# Side-chain substitutions in a minibinder against RecX

An arginine, positively charged at its tip and greasy along its stem, stands beside a patch of hydrophobic side chains on the regulatory protein RecX from a Flavobacteriales bacterium. This mostly helical surface is the target of a 72-residue minibinder. All structures and outcomes here are computed predictions, and none has been measured in the laboratory.

Target sequence: MLDNKEQGWIPKARNYCARQERCQQEVRDKLCAWQVPAKDIEPIISQLIGEGFLNEARFAEHYAVSKSRQKGWGPRKIEAALKQKQVSEPCIRAALKAIDQGEQEDQLKKLVAKRWDKEKETNAFLKRQKVVAYFLRKGFSMAEVEKVLAGR

Starting binder: MTKDDAIRLFDFVRDEVEDLAEDDGDVRAPARLLLRLLEVVRRILAQEGGEVAEDVRRGLPELRRILERMAR

Backbone model:
Amino acid sequence: MLDNKEQGWIPKARNYCARQERCQQEVRDKLCAWQVPAKDIEPIISQLIGEGFLNEARFAEHYAVSKSRQKGWGPRKIEAALKQKQVSEPCIRAALKAIDQGEQEDQLKKLVAKRWDKEKETNAFLKRQKVVAYFLRKGFSMAEVEKVLAGR
Amino acid sequence: MTKDDAIRLFDFVRDEVEDLAEDDGDVRAPARLLLRLLEVVRRILAQEGGEVAEDVRRGLPELRRILERMAR
Repeated sequence: MLDNKEQGWIPKARNYCARQERCQQEVRDKLCAWQVPAKDIEPIISQLIGEGFLNEARFAEHYAVSKSRQKGWGPRKIEAALKQKQVSEPCIRAALKAIDQGEQEDQLKKLVAKRWDKEKETNAFLKRQKVVAYFLRKGFSMAEVEKVLAGR
Repeated sequence: MTKDDAIRLFDFVRDEVEDLAEDDGDVRAPARLLLRLLEVVRRILAQEGGEVAEDVRRGLPELRRILERMAR
């Protein structure tokens, strides 16, 4: 029924997904930007899912591991970002579990040590609070940060 | 902690609130920390004299209100 237009949009959508892992909302927004009729958007997304071009759990896992390793984000920041991308709660929970806790703790130790050495505050209480605030903003819990700071 | 340390802590909290306002992530944990730090400022400066301490005391309620909203 929409073969000419469907042919044009489906190959473009496949290529869009092939270039980078995408969440469903990102593809939905792109189809809207291409002015795909509203009635065709969800069928196209369903086809991409069925073909394996689009997989929300795979996207969420890749996103979580990537942000943890490359940006030093803690679980709460990753979770918030995935929620804003409309990723389902079960996919978010699975993605957060995919982050190796030992690797994340070792990385946090290194990042905290670096930030501690960079912080020039001379009052010990203030220095500690400034460092704690920094990592809370990165999405780590108070417990995670205090555990790493315990010897300081 | 001295009066001067508490004033620097207040300035730190104020600057962090501005950063948190621009953060579109989950700011509840940092907001809760900053609320505790404002309470430290309030206690240290409660009986301190001087224009700076009075200015800080006047500014505390607004920062507290902002942080309470963020911490929900």

The binder's first helix lays Phe12 against the target's Lys130 and Ala133, and forms salt bridges with the target's Glu121 and Arg137. Its second helix brings Pro30, Leu33 and Leu37 against a stretch of the target from Phe125 to Arg137. Each trial is compared with the parent sequence, meaning the best design up to that point.

## Trial 1: R8S+L37Y

Does R8S+L37Y give the target a stronger predicted partner than the parent sequence?

Result: No, a far weaker one. In the parent sequence, Arg8 on the first helix forms a salt bridge with the target's Glu121 and rests against its Leu126, while Leu37 on the second helix meets the target's Phe125 and Gln129. The variant cannot be placed reliably on the target. Serine lacks arginine's charge and reach, and tyrosine may be too bulky, but either substitution could be responsible.

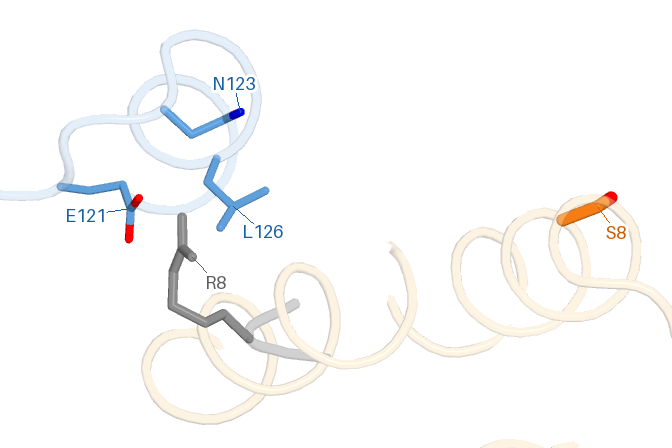
R8S laid onto the parent pose near Glu121, Asn123 and Leu126, with the old side chain gray, the new one orange and target residues blue. Throughout, dashed lines are the polar contacts of just the one model drawn; some don't hold up in repeat predictions, and the text doesn't count them.

## Trial 2: F12W

What is the expected binding outcome of F12W?

Result: Probably greatly diminished binding. Phe12 lies against the target's Lys130 and Ala133, where a flat ring can cover a lysine stem and a methyl group. Tryptophan is also aromatic, yet no dependable binding pose emerges. Its larger ring may be hard to accommodate in this version of the interface.

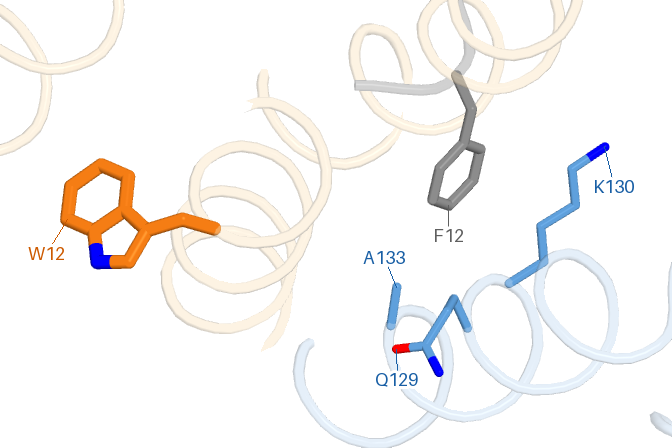
F12W superimposed on the parent pose beside the target's Gln129, Lys130 and Ala133.

## Trial 3: F12D

How does F12D affect the binder's predicted affinity for the target?

Result: Predicted affinity decreases sharply. Aspartate might in principle pair with the target's Lys130, but the variant has no trustworthy pose. A short, charged side chain probably cannot replace the ring's nonpolar contact with Lys130 and Ala133, and it is costly to shield from water.

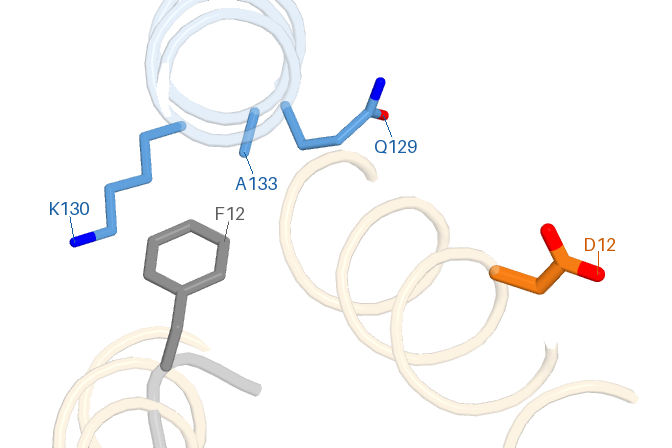
F12D laid onto the parent pose, with the target's Gln129, Lys130 and Ala133.

## Trial 4: L20D+L37Y

Is L20D+L37Y predicted to make a stronger partner for the target?

Result: No, a much weaker one. Leu20, in the loop after the first helix, leans on the target's Arg137. Aspartate offers that arginine an opposite charge but gives up hydrophobic contact, and tyrosine again replaces Leu37 beside the target's Phe125 and Gln129. The complex is too uncertain to show new contacts. Sharing L37Y with trial 1 makes the tyrosine a suspect, though it is never tried alone.

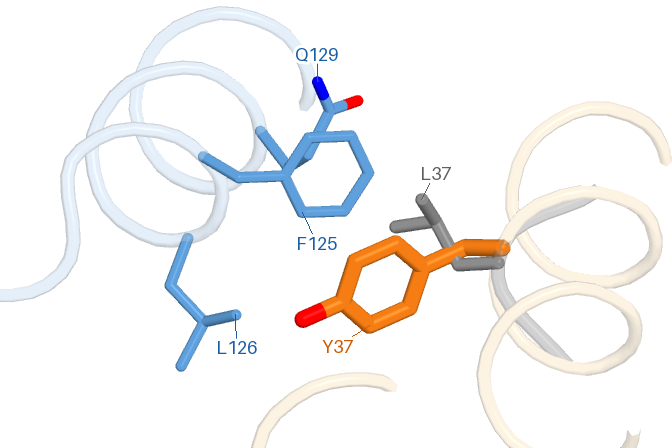
L37Y superimposed on the parent pose near the target's Phe125, Leu126 and Gln129.

## Trial 5: F12I+A29V

What binding outcome is expected from F12I+A29V?

Result: Probably much poorer binding. Isoleucine replaces the ring that covers the target's Lys130 and Ala133, and valine enlarges Ala29, a second-helix residue that only grazes the target's Arg76 and Leu136. No credible pose remains. Both new side chains branch close to the backbone, which suits a helix less well, but their effects cannot be separated here.

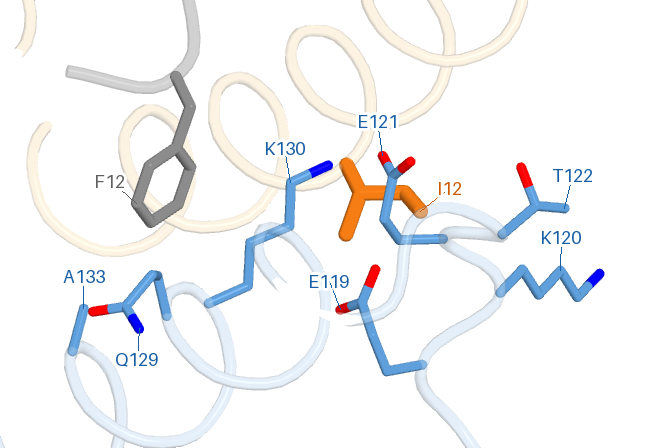
F12I laid onto the parent pose, with target residues Glu119 to Thr122, Gln129, Lys130 and Ala133.

## Trial 6: D5H+D26Q

What effect does D5H+D26Q have on computed affinity?

Result: Computed affinity falls steeply. Asp5, early in the first helix, hydrogen-bonds to the target's Asn123. Asp26, in the loop between the first two helices, just brushes the target's Arg76 and Ala80. The variant has no well-defined pose. Losing the hydrogen bond could matter, as could removing negative charge opposite a basic surface.

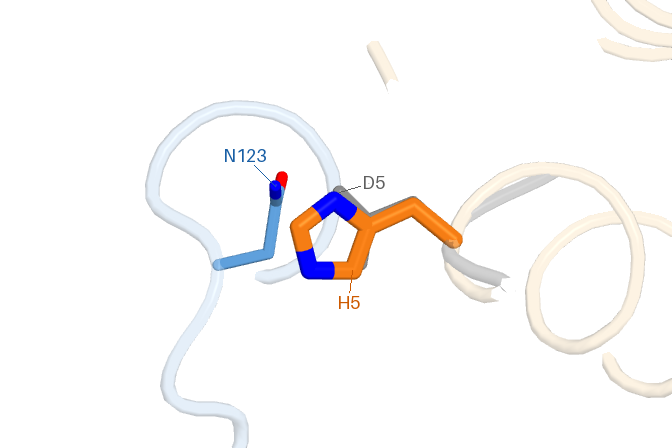
D5H superimposed on the parent pose next to the target's Asn123.

## Trial 7: L33F

Does L33F give the target a stronger partner in the predictions?

Result: Yes, a stronger one. Leu33 sits on the target's Val132, Ala133 and Leu136. Phenylalanine keeps these contacts and also reaches the target's Gln129 and Met142, so the larger ring appears to fill this hydrophobic patch more completely. The gain comes even though Leu37 loses touch with the target's Phe125 and Asp5 no longer nestles against its Asn123. L33F is carried forward into the parent sequence.

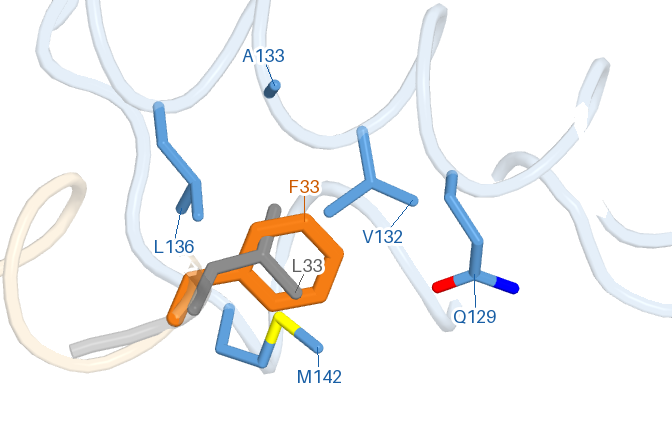
L33F among the target's Gln129, Val132, Ala133, Leu136 and Met142.

## Trial 8: F33L+R36N

What is the expected binding outcome of F33L+R36N?

Result: Probably greatly diminished binding. Leucine at position 33 retains most of the ring's contacts but loses the target's Gln129. One turn along the helix, Arg36 skims the target's Met142, whereas Asn36 makes no lasting contact. Leu37 regains the target's Phe125, but Asp24 loses a backbone hydrogen bond to its Gln84. Trial 7 suggests that removing the ring explains part of the drop, while the share due to R36N is uncertain.

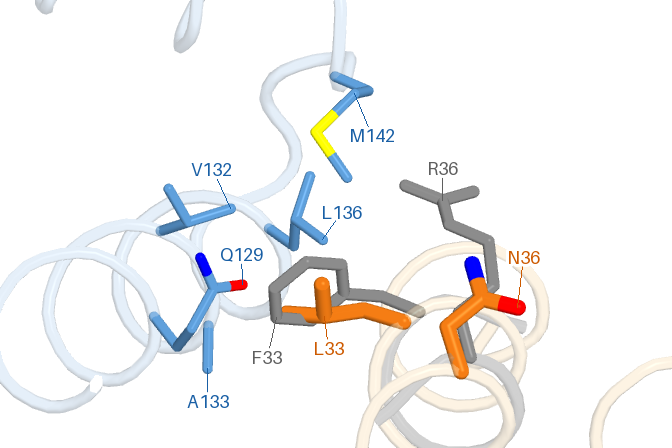
F33L+R36N, shown with the target's Gln129, Val132, Ala133, Leu136 and Met142.

## Trial 9: F12L

How does F12L affect predicted affinity?

Result: Predicted affinity decreases. Leu12 still touches the target's Lys130 but exchanges Ala133 for Leu126. Nearby, the binder's Leu9 gains the target's Phe125 and Leu126, Glu16 gains Ala133, and Met1 loses Leu126. The added contacts evidently do not compensate, suggesting that a flat ring fits this position better than a branched aliphatic group.

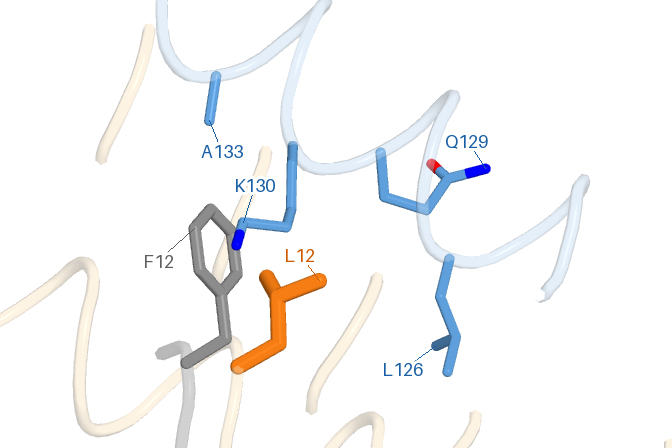
F12L beside the target's Leu126, Gln129, Lys130 and Ala133.

## Trial 10: M1F

Is M1F predicted to give the target a stronger partner than the parent sequence?

Result: No, a weaker one. Met1, at the binder's N-terminus, rests on the target's Phe125 and Leu126, and Phe1 touches the same residues. The contacts do not explain the loss, although flexible methionine may settle onto this surface more easily than a rigid ring.

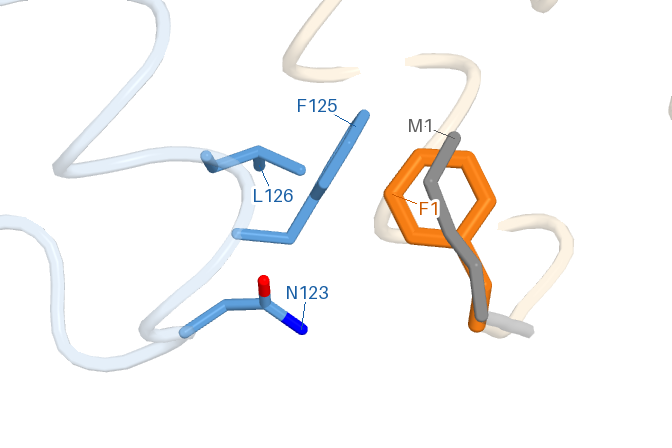
M1F near the target's Asn123, Phe125 and Leu126.

## Trial 11: P30W+L37N

What binding outcome is expected from P30W+L37N?

Result: Probably improved binding. Pro30, early in the second helix, touches the target's Leu136 and Arg137, and tryptophan extends that coverage to Ala133. Asn37 keeps leucine's contact with the target's Gln129 and adds a hydrogen bond to it. A broad ring plausibly suits the leucine and arginine stem, and an amide suits the glutamine, but neither substitution can be credited alone.

Elsewhere, Asp24 takes over from Leu20 against the target's Arg137 and gives up its backbone hydrogen bond to Gln84, while Met1 loses the target's Leu126. Both substitutions join L33F in the parent sequence.

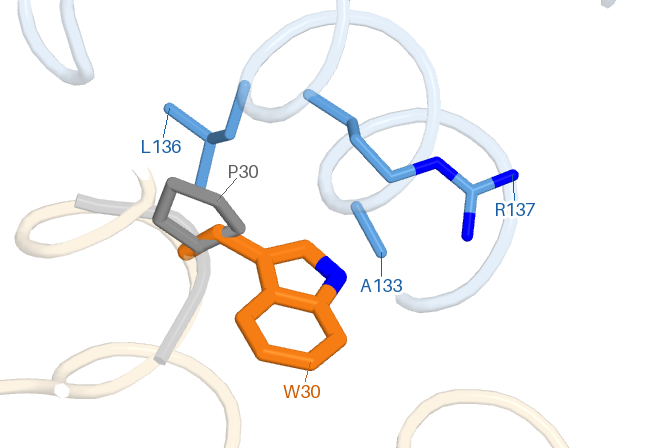
P30W against the target's Ala133, Leu136 and Arg137.

## Trial 12: R8L+R36E

What effect does R8L+R36E have on modelled affinity?

Result: Modelled affinity drops sharply. Leu8 preserves contact with the target's Leu126 but cannot form the salt bridge to Glu121. Glu36 loses arginine's faint touch on the target's Met142. The binder shifts, loosening Phe12 from the target's Ala133, Asp24 from Arg137 and Asn37 from Gln129. The salt bridge may help hold the pose, but the charge reversal at position 36 could also be the cause.

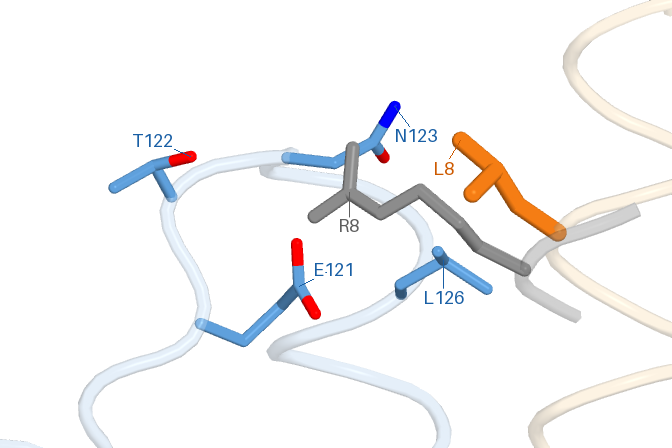
R8L with the target's Glu121, Thr122, Asn123 and Leu126.

## Trial 13: E16S

Does E16S make the binder a stronger predicted partner for the target?

Result: No, a weaker one. Glu16 reaches from the first helix to form a salt bridge with the target's Arg137. Serine is short and neutral, and scarcely reaches the arginine. With no other substitution involved, the missing charge pair is the likely explanation.

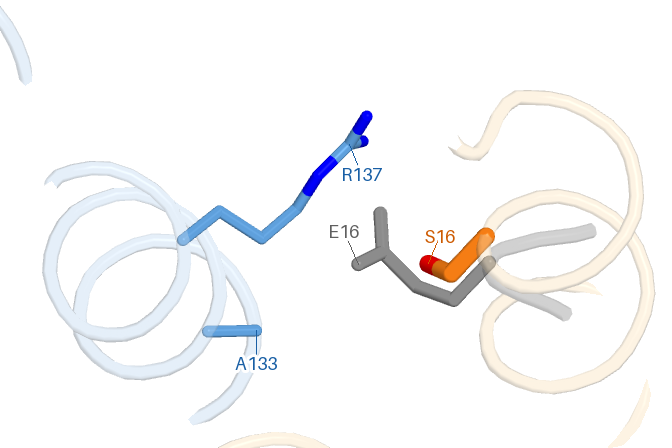
E16S near the target's Ala133 and Arg137.

## Trial 14: F12W

What is the expected binding outcome of F12W in the current parent sequence?

Result: Probably unchanged binding. Trp12 keeps the target's Lys130 and Ala133 and adds Gln129, with no clear benefit, so Phe12 stays. The same substitution is very damaging in trial 2, before Trp30, Phe33 and Asn37 are present. Those residues may secure the binder well enough to tolerate the larger ring.

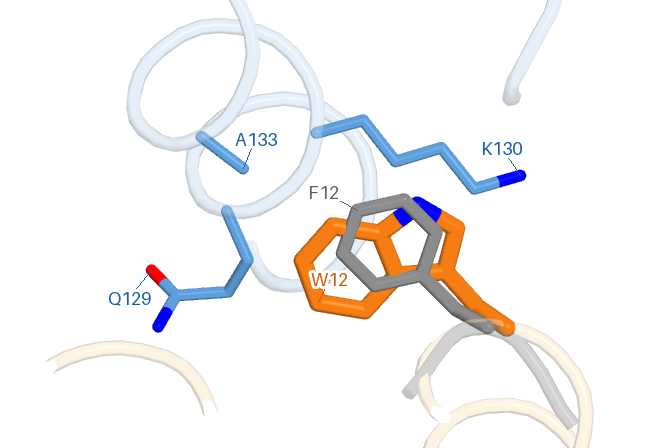
F12W against the target's Gln129, Lys130 and Ala133.

## Trial 15: F12W+V52A

How does F12W+V52A affect computed affinity?

Result: There is no discernible effect on computed affinity. Trp12 again adds the target's Gln129 to Lys130 and Ala133. Position 52 lies in a binder loop and has no persistent target contact as either valine or alanine, which fits the similarity to trial 14. Neither substitution is kept.

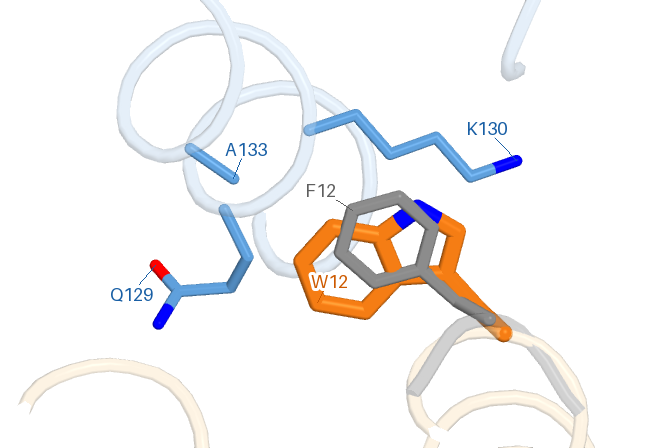
F12W from the F12W+V52A variant, with the target's Gln129, Lys130 and Ala133.

## Trial 16: F12W+A29V

Is F12W+A29V predicted to give the target a stronger partner than the parent sequence?

Result: No, a far weaker one. Trp12 meets the same target residues as in trial 14, where it is harmless alone, so the comparison points to A29V, at least alongside Trp12. Ala29 just brushes the target's Leu136, and Val29 brushes Arg76 as well. Such light contacts do not explain so large a loss. Valine's branching may disturb the start of the second helix.

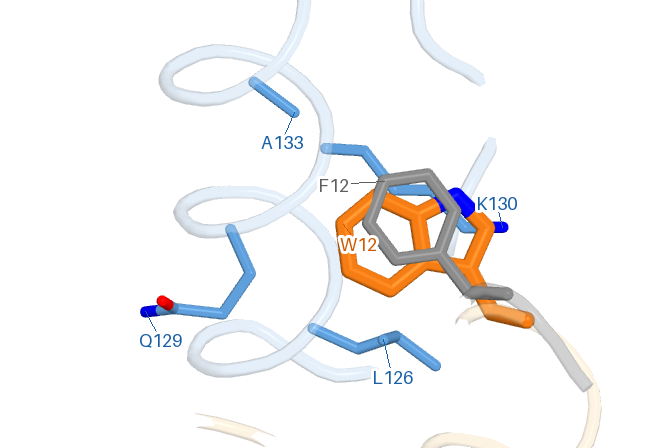
F12W from the F12W+A29V variant, with the target's Leu126, Gln129, Lys130 and Ala133.

## The final design

The best design comes from trial 11 and carries P30W+L33F+L37N. It is predicted to bind far better than the starting binder, and its interface is modelled with confidence.

Final binder: MTKDDAIRLFDFVRDEVEDLAEDDGDVRAWARFLLRNLEVVRRILAQEGGEVAEDVRRGLPELRRILERMAR

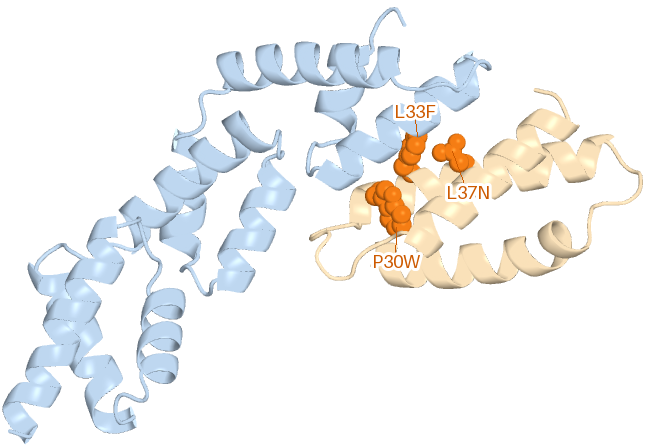
The whole final complex, with the target pale blue, the binder pale orange and the side chains that differ from the start as orange spheres.

## What this target wants from a binder

The predictions favor aromatic side chains around the target's Ala133. Phe33 covers the patch formed by the target's Val132, Ala133, Leu136 and Met142 better than leucine does. Position 12 prefers a ring against the target's Lys130 and Ala133, with phenylalanine the safer choice and tryptophan tolerated only in the improved interface. Trp30 on the target's Leu136 and Arg137 is favored together with Asn37, which hydrogen-bonds to its Gln129.

Around this core, the predictions favor complementary charges, most clearly Glu16 opposite the target's Arg137. The final design also pairs Arg8 with the target's Glu121, Asp26 with Arg76 and Asp5 with Asn123, though none of these is tested alone. The binder's Arg28 lies near the like-charged Arg76 of the target, a possible weak spot.

The predictions argue against aspartate or leucine at position 12, serine at 16, phenylalanine at 1 and probably valine at 29. Variants carrying Tyr37, or lacking Arg8 or Arg36, also fare badly, but always alongside another substitution.